The target was a PRC-barrel domain protein from Halobacteria.

Target sequence (residues cited without a prefix): MTTVLASTLSDTPVLGSDGTEIGTVHNVTMDVETGHLAHLLVSPATERSYGFARTEDGQLRVPAGRMVDVGDYVVIDRSVE

Starting antibody Fv (heavy chain H: and light chain L:, each numbered sequentially): VH: QVQLVQSGAEVKKPGASVKVSCKASGYTSTYRFINWVRQATGQGLEWMGWIWLNLPYSGYAQKFQGRVTMTRNTSISTAYMELSSLRSEDTAVYYCARADFKLGFGALAYWGQGTTVTVSS VL: QSVLTQPPSVSAAPGQKVTISCSGSSSNIGGGKVSWYQQLPGTAPKLLIYDNNKRPSGIPDRFSGSKSGTSATLGITGLQTGDEADYYCGTLDDSEPGARVFGGGTKLTVL

Here is the predicted structure of the unmutated complex.
């Protein structure tokens, strides 16, 4: 089981598996009942939304289940909307 | 420091195939998105495609679709580009290049030394 | 020809200033971030400018970049003979995910 500190995700670059530049992690949300991450809140790199909903502050809500790699950057699977 | 080291020069006949390797090393080797770009003598840069070293995804420029195959060996941090059905127009220097997360995804911060491929009868 | 249009050559004397233009479209420069590359003779390209106007560590501030609409500009002041090179602009293009396009290159001659 691979774990990371939630604080290290902040400001981490977010890339699409299809070679797109999505943005940077602003924050995360968690399901308090299960303790699972629910969404990444991503500050977008451009005005594009890449099919993700936006918060009122303009952040992209990326389902945490889309993450396929986490390290110096986060890669999200964009093969499914 | 980041290095991309490519395989040596190749001389090929028309109709053959060539496979170029690109080994990534250095402190930023975790940034695993490799692009291939070629440059014919006296010409500009031409993007061919990209591949992830650690994920099962690749994408090819439409011009090369059907002739190019990009593969990888994750355990040795090496990407490969194979171009088939070679023509004289494919004579070029072939570069691998990658981004750095600090410099954004769109810029190619690190370049291999290039691999000269000559296609002649 | 190339997707992004650059002048084929520019020249100026040592100590002078030169600009190199790069013209594209809404599908590339207009929606993306521009990078600039220097290619010295016989060498691989080297990143000079990223994110339209930022310099990597080790690139002197006499190199500058800007973007307006679908066009970008590389500026070089205090020209030195070691600046003689080919210069390319590049950006992502919306035609395909992760697709990259480049300018045709500009040869800088320092007289």
């Amino acid at each position: 089981m691979t774990t990371v500190l939630a604080s290290t995700l902040s400001d981490t670059p977010v890339l699409g598996s299809d070679g797109t530049e999505i943005g940077t992690v602003h924050n995360v949300t968690m399901d308090v009942e299960t303790g699972h991450l629910a969404h990444l809140l991503v500050s977008p790199a451009t005005e594009r939304s890449y099919g993700f909903a936006r918060t009122e502050d303009g952040q992209l809500r990326v389902p945490a289940g889309r993450m396929v790699d986490v390290g110096d950057y986060v890669v999200i699977d964009r093969s499914v909307e | 420091q980041v290095q991309l080291v490519q395989s040596g020069a190749e001389v090929k006949k028309p109709g053959a195939s060539v496979k170029v390797s690109c080994k990534a090393s250095g402190y930023t080797s975790t940034y695993r998105f490799i692009n291939w770009v070629r440059q014919a003598t006296g010409q500009g840069l031409e993007w061919m495609g990209w591949i992830w070293l650690n994920l099962p995804y690749s994408g090819y420029a439409q011009k090369f679709q059907g002739r190019v195959t990009m593969t990888r060996n994750t355990s040795i941090s090496t990407a490969y580009m194979e171009l088939s059905s070679l023509r004289s127009e494919d004579t070029a220097v072939y570069y691998c290049a990658r981004a750095d997360f600090k410099l954004g995804f769109g810029a190619l911060a690190y370049w291999g030394q290039g691999t000269t491929v000559t296609v002649s009868s | 020809q190339s997707v992004l249009t650059q002048p084929p050559s520019v020249s100026a004397a040592p100590g002078q200033k030169v600009t190199i233009s790069c013209s594209g479209s809404s599908s590339n420069i207009g929606g993306g971030k521009v990078s600039w590359y220097q290619q010295l003779p016989g060498t691989a390209p080297k990143l000079l400018i990223y994110d339209n106007n930022k310099r990597p560590s080790g690139i002197p501030d006499r190199f500058s970049g800007s973007k307006s609409g679908t066009s970008a500009t590389l500026g070089i002041t205090g020209l030195q003979t070691g600046d003689e090179a080919d210069y390319y602009c590049g950006t992502l293009d919306d035609s395909e995910p992760g697709a990259r396009v480049f300018g045709g290159g500009t040869k800088l001659t320092v007289l």

All structures and binding effects described here were inferred by computation, not observed in experiments.

## Trial 1: H:W52V, L:K33E and L:P97H

Combining H:W52V in CDR-H2, L:K33E in CDR-L1 and L:P97H in CDR-L3 was predicted to impair binding greatly. H:W52 had rested against target residues L15, Y73 and V75, L:K33 had formed a salt bridge with E21, and L:P97 had touched D18. The mutant could not be placed reliably, so lost packing and repulsion from E21 were only plausible causes. The starting Fv remained the working design.

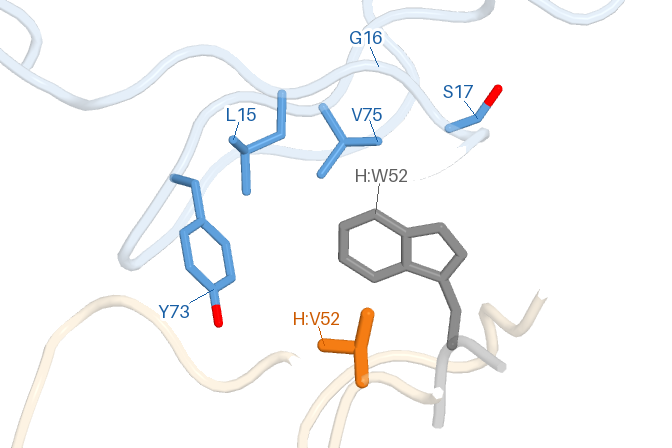
H:W52V beside L15, S17, Y73 and V75, with the old side chain gray, the new one orange and target residues blue. These views use one predicted model apiece and draw its polar contacts as dashes; the discussion ignores those that don't recur across predictions.

## Trial 2: L:D94L

The calculation favored L:D94L in CDR-L3. Aspartate had made a salt bridge with R48, whereas leucine lay against T46 and R48 and hydrogen-bonded to R48 through its backbone. L:L92 also gained contact with E21. Pairing charges means stripping water from them, so nonpolar packing may have offered more here. This became the working design.

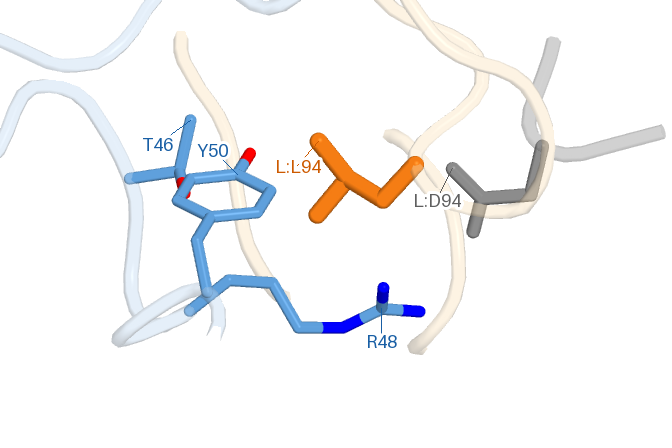
L:D94L with T46, R48 and Y50.

## Trial 3: H:Y57H, L:P97G and L:G98Y

H:Y57H in CDR-H2, with L:P97G and L:G98Y in CDR-L3, was strongly disfavored. Histidine preserved the contact with S17, but L:P97's packing against D18 and L:G98's backbone hydrogen bond with G19 both disappeared. Proline restricts a backbone and glycine permits unusual turns, so replacing both may have reshaped the loop.

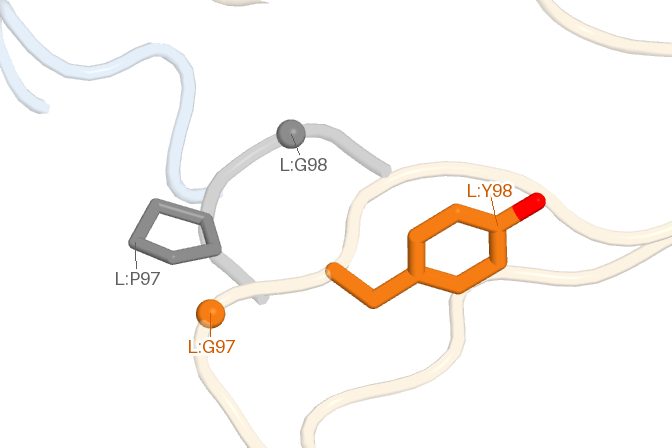
L:G98Y and L:P97G, with the old binder overlaid on the new pose.

## Trial 4: H:S58T

H:S58T in CDR-H2 left predicted binding essentially unchanged. Neither residue touched the target consistently, so the added methyl group apparently had nothing to engage. The mutation was not kept.

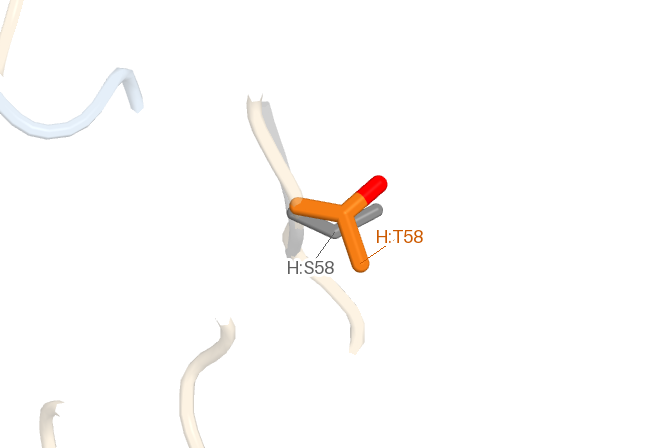
H:S58T, with no target residue near enough to draw.

## Trial 5: H:Y31F

The calculation was indifferent to H:Y31F in CDR-H1. Tyrosine had leaned on Y73, while phenylalanine found no lasting partner, suggesting that this contact contributed little. The working design kept tyrosine.

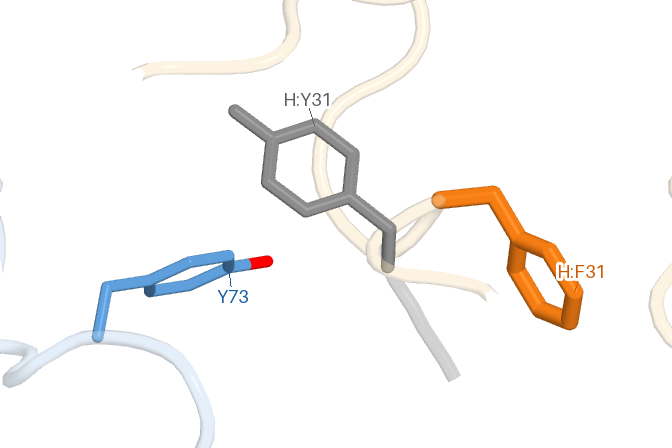
H:Y31F beside Y73.

## Trial 6: H:R32N and L:G98L

Together, H:R32N in CDR-H1 and L:G98L were predicted to impair binding. The arginine's salt bridge with D69 and backbone hydrogen bond to Y73 were lost, and leucine touched T20 in place of glycine's bond with G19. The binder also shifted on the target, making the cost hard to assign to either mutation.

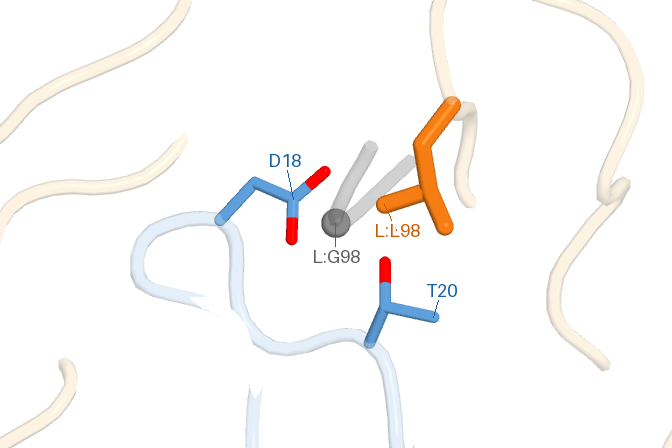
L:G98L near D18 and T20, with the old binder overlaid on the new pose.

## Trial 7: L:K33P and L:R100K

Pairing L:K33P with L:R100K in CDR-L3 was predicted to improve binding. In the working design L:K33 only grazed A45, while L:R100 held a salt bridge with E21. The new lysine preserved that bridge, and proline merely brushed A45 and T46. Such similar contacts did not explain the gain. Both mutations were carried forward.

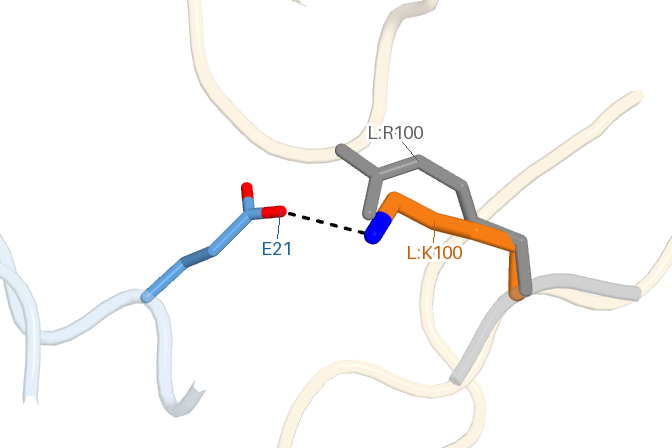
L:R100K beside E21.

## Trial 8: L:G31R and L:G98Y

L:G31R in CDR-L1 plus L:G98Y was heavily disfavored by the calculation. The glycines had made backbone-to-backbone hydrogen bonds with E47 and G19, respectively, and both bonds vanished. Arginine scarcely reached T46 and E47, while tyrosine lay against G19 and T20 and hydrogen-bonded to E21. These new contacts apparently could not replace a close backbone fit.

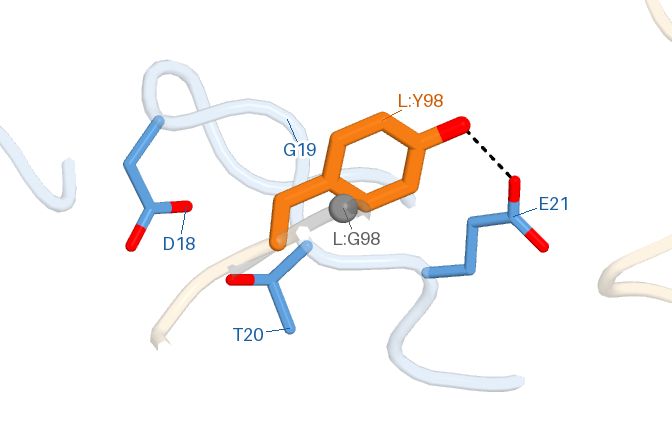
L:G98Y with D18, G19, T20 and E21.

## Trial 9: H:W52V, H:F101L and H:F105K

With H:W52V and the CDR-H3 mutations H:F101L and H:F105K, predicted binding fell sharply. The aromatic rings had covered a surface including P13, L15, E21, G23 and Y73. No dependable pose emerged, but shrinking hydrophobic side chains and introducing a charge probably undermined the interface core.

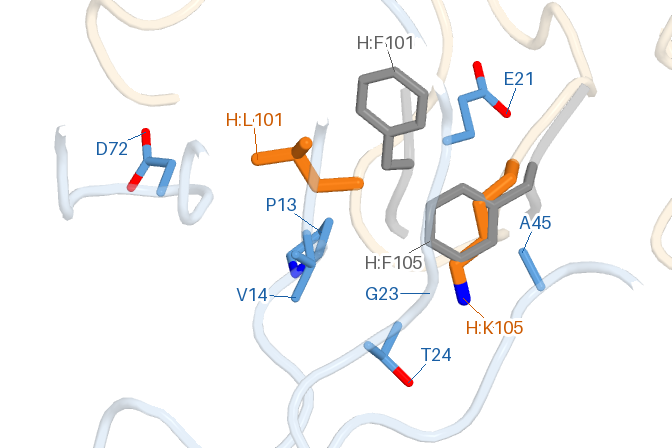
H:F105K and H:F101L near P13, E21, G23 and A45.

## Trial 10: H:N54A, H:F101W and H:F105Y

H:N54A in CDR-H2, H:F101W and H:F105Y together made little difference to predicted binding. Alanine gave up only marginal contacts. Tryptophan retained P13 but exchanged L15 and E21 for Y73, while tyrosine kept phenylalanine's packing and added hydrogen bonds to G23 and T24. Gains and losses may have cancelled, and the working design stood.

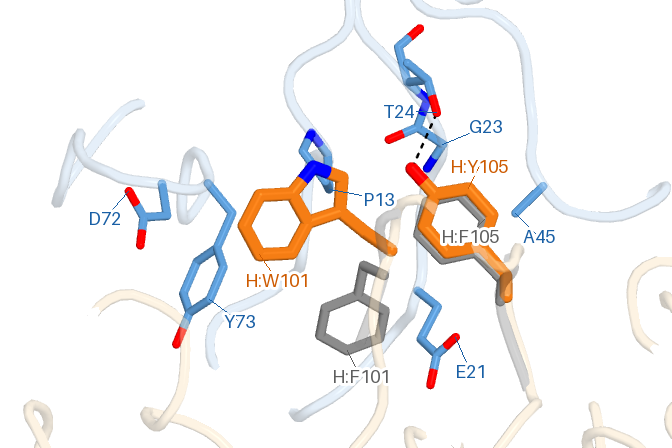
H:F105Y and H:F101W with P13, E21, G23, T24 and Y73.

## Trial 11: L:L94D, L:G98A and L:A99G

The CDR-L3 mutations L:L94D, L:G98A and L:A99G were disfavored. Aspartate recovered its R48 salt bridge but surrendered the T46 contact and backbone hydrogen bond, reversing trial 2. Alanine touched G19 without glycine's hydrogen bond, hinting that even a methyl group disturbed the fit. Neither L:A99 nor its replacement engaged the target steadily.

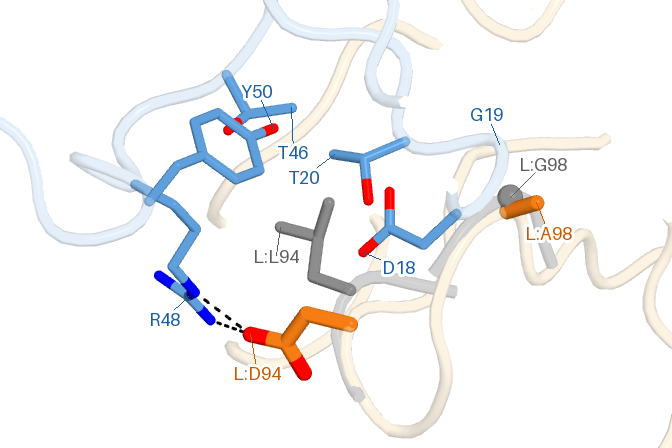
L:L94D and L:G98A near G19, T46 and R48.

## Trial 12: H:Y31W and L:S95M

H:Y31W with L:S95M in CDR-L3 was roughly neutral in the calculation. Tryptophan settled against D69 and G71, where tyrosine had only skimmed Y73. Methionine, like serine, had no consistent target partner. The extra contact brought no clear benefit, and neither mutation was adopted in this trial.

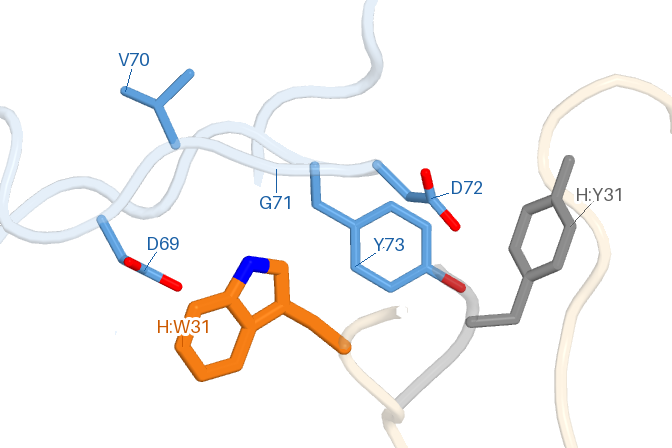
H:Y31W along D69 to Y73, with the old binder overlaid on the new pose.

## Trial 13: H:Y31W, H:R32L and L:S26Q

H:Y31W, now with H:R32L and the CDR-L1 mutation L:S26Q, was predicted to improve binding. Tryptophan spread along the whole stretch from D69 to Y73, although leucine lost arginine's backbone bond to Y73. Glutamine reached E47, which serine had not, and hydrogen-bonded to it. H:Y57 also gained a hydrogen bond to D69.

Given trial 12, tryptophan alone seemed insufficient. Its new neighbor may have let it settle better, or glutamine may have supplied the gain. All three mutations entered the working design.

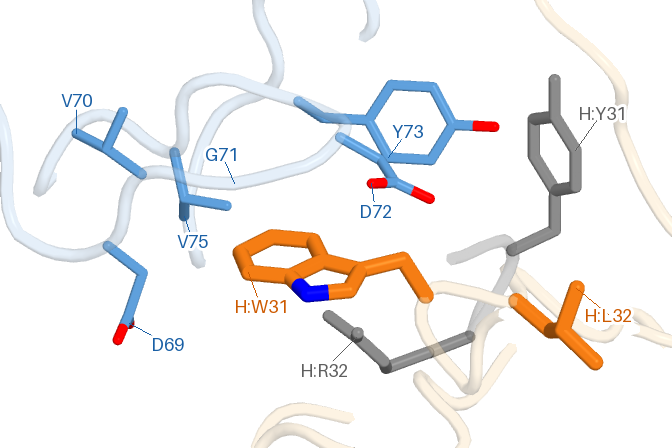
H:Y31W and H:R32L beside D69 to Y73 and V75.

## Trial 14: H:F101I, H:K102T and L:Q26K

H:F101I and H:K102T in CDR-H3, together with L:Q26K, were predicted to impair binding severely. Isoleucine held Y73 but lost P13, L15 and E21, and threonine dropped a faint contact with D11. Lysine lost glutamine's hold on E47 and formed no salt bridge there, a reminder that opposite charges also need suitable geometry.

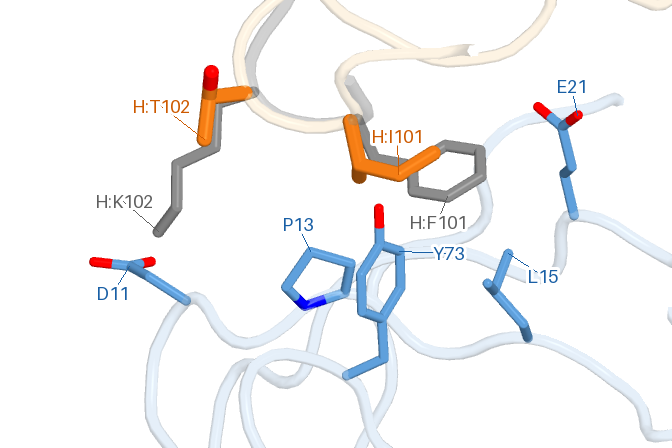
H:F101I and H:K102T with D11, P13, L15, E21 and Y73.

## Trial 15: H:G106Y and L:G31H

H:G106Y in CDR-H3 with L:G31H was strongly disfavored. H:G106 had bonded to E21 through its own backbone, whereas tyrosine bonded to E21's backbone. Histidine lost glycine's bond with E47. The binder shifted and H:W31 came away from D69, V70 and G71, suggesting that the added bulk could not fit the previous arrangement.

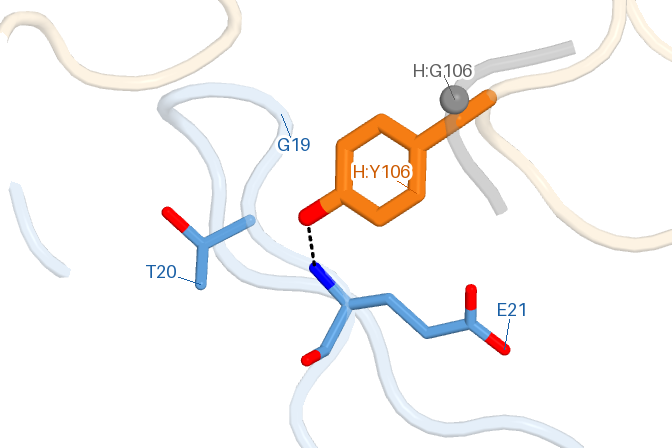
H:G106Y near G19, T20 and E21, with the old binder overlaid on the new pose.

## What the predictions favored

The best design came from trial 13 and was predicted to bind far better than the starting Fv. It carried H:Y31W, H:R32L, L:S26Q, L:K33P, L:D94L and L:R100K.

Final sequences: VH: QVQLVQSGAEVKKPGASVKVSCKASGYTSTWLFINWVRQATGQGLEWMGWIWLNLPYSGYAQKFQGRVTMTRNTSISTAYMELSSLRSEDTAVYYCARADFKLGFGALAYWGQGTTVTVSS VL: QSVLTQPPSVSAAPGQKVTISCSGSQSNIGGGPVSWYQQLPGTAPKLLIYDNNKRPSGIPDRFSGSKSGTSATLGITGLQTGDEADYYCGTLDLSEPGAKVFGGGTKLTVL

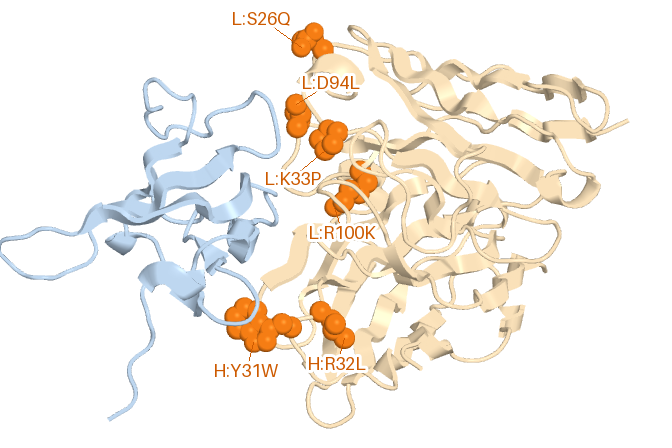
The final complex, with the target pale blue, the binder pale orange and side chains that differ from the start as orange spheres.

The predictions favored an aromatic core, with H:W52, H:F101 and H:F105 covering the target around P13, L15, E21 and Y73. Other aromatics were tolerated at the two phenylalanines, while every combination that removed a core ring fared much worse. Around this core, the preferred design placed a broad ring at H:31 along D69 to Y73, leucine at L:94 against T46 and R48, a positive charge at L:100 beside E21, and a neutral hydrogen-bonding side chain at L:26 facing E47.

The calculation also preferred keeping L:G31, L:G98 and H:G106, whose backbones bonded to E47, G19 and E21, respectively. Every variant that replaced one was disfavored, though always alongside other mutations. On these predictions, a binder should avoid adding side chains at those glycines, trading core aromatics for aliphatic or charged residues, or giving up the packing at L:94 for a salt bridge.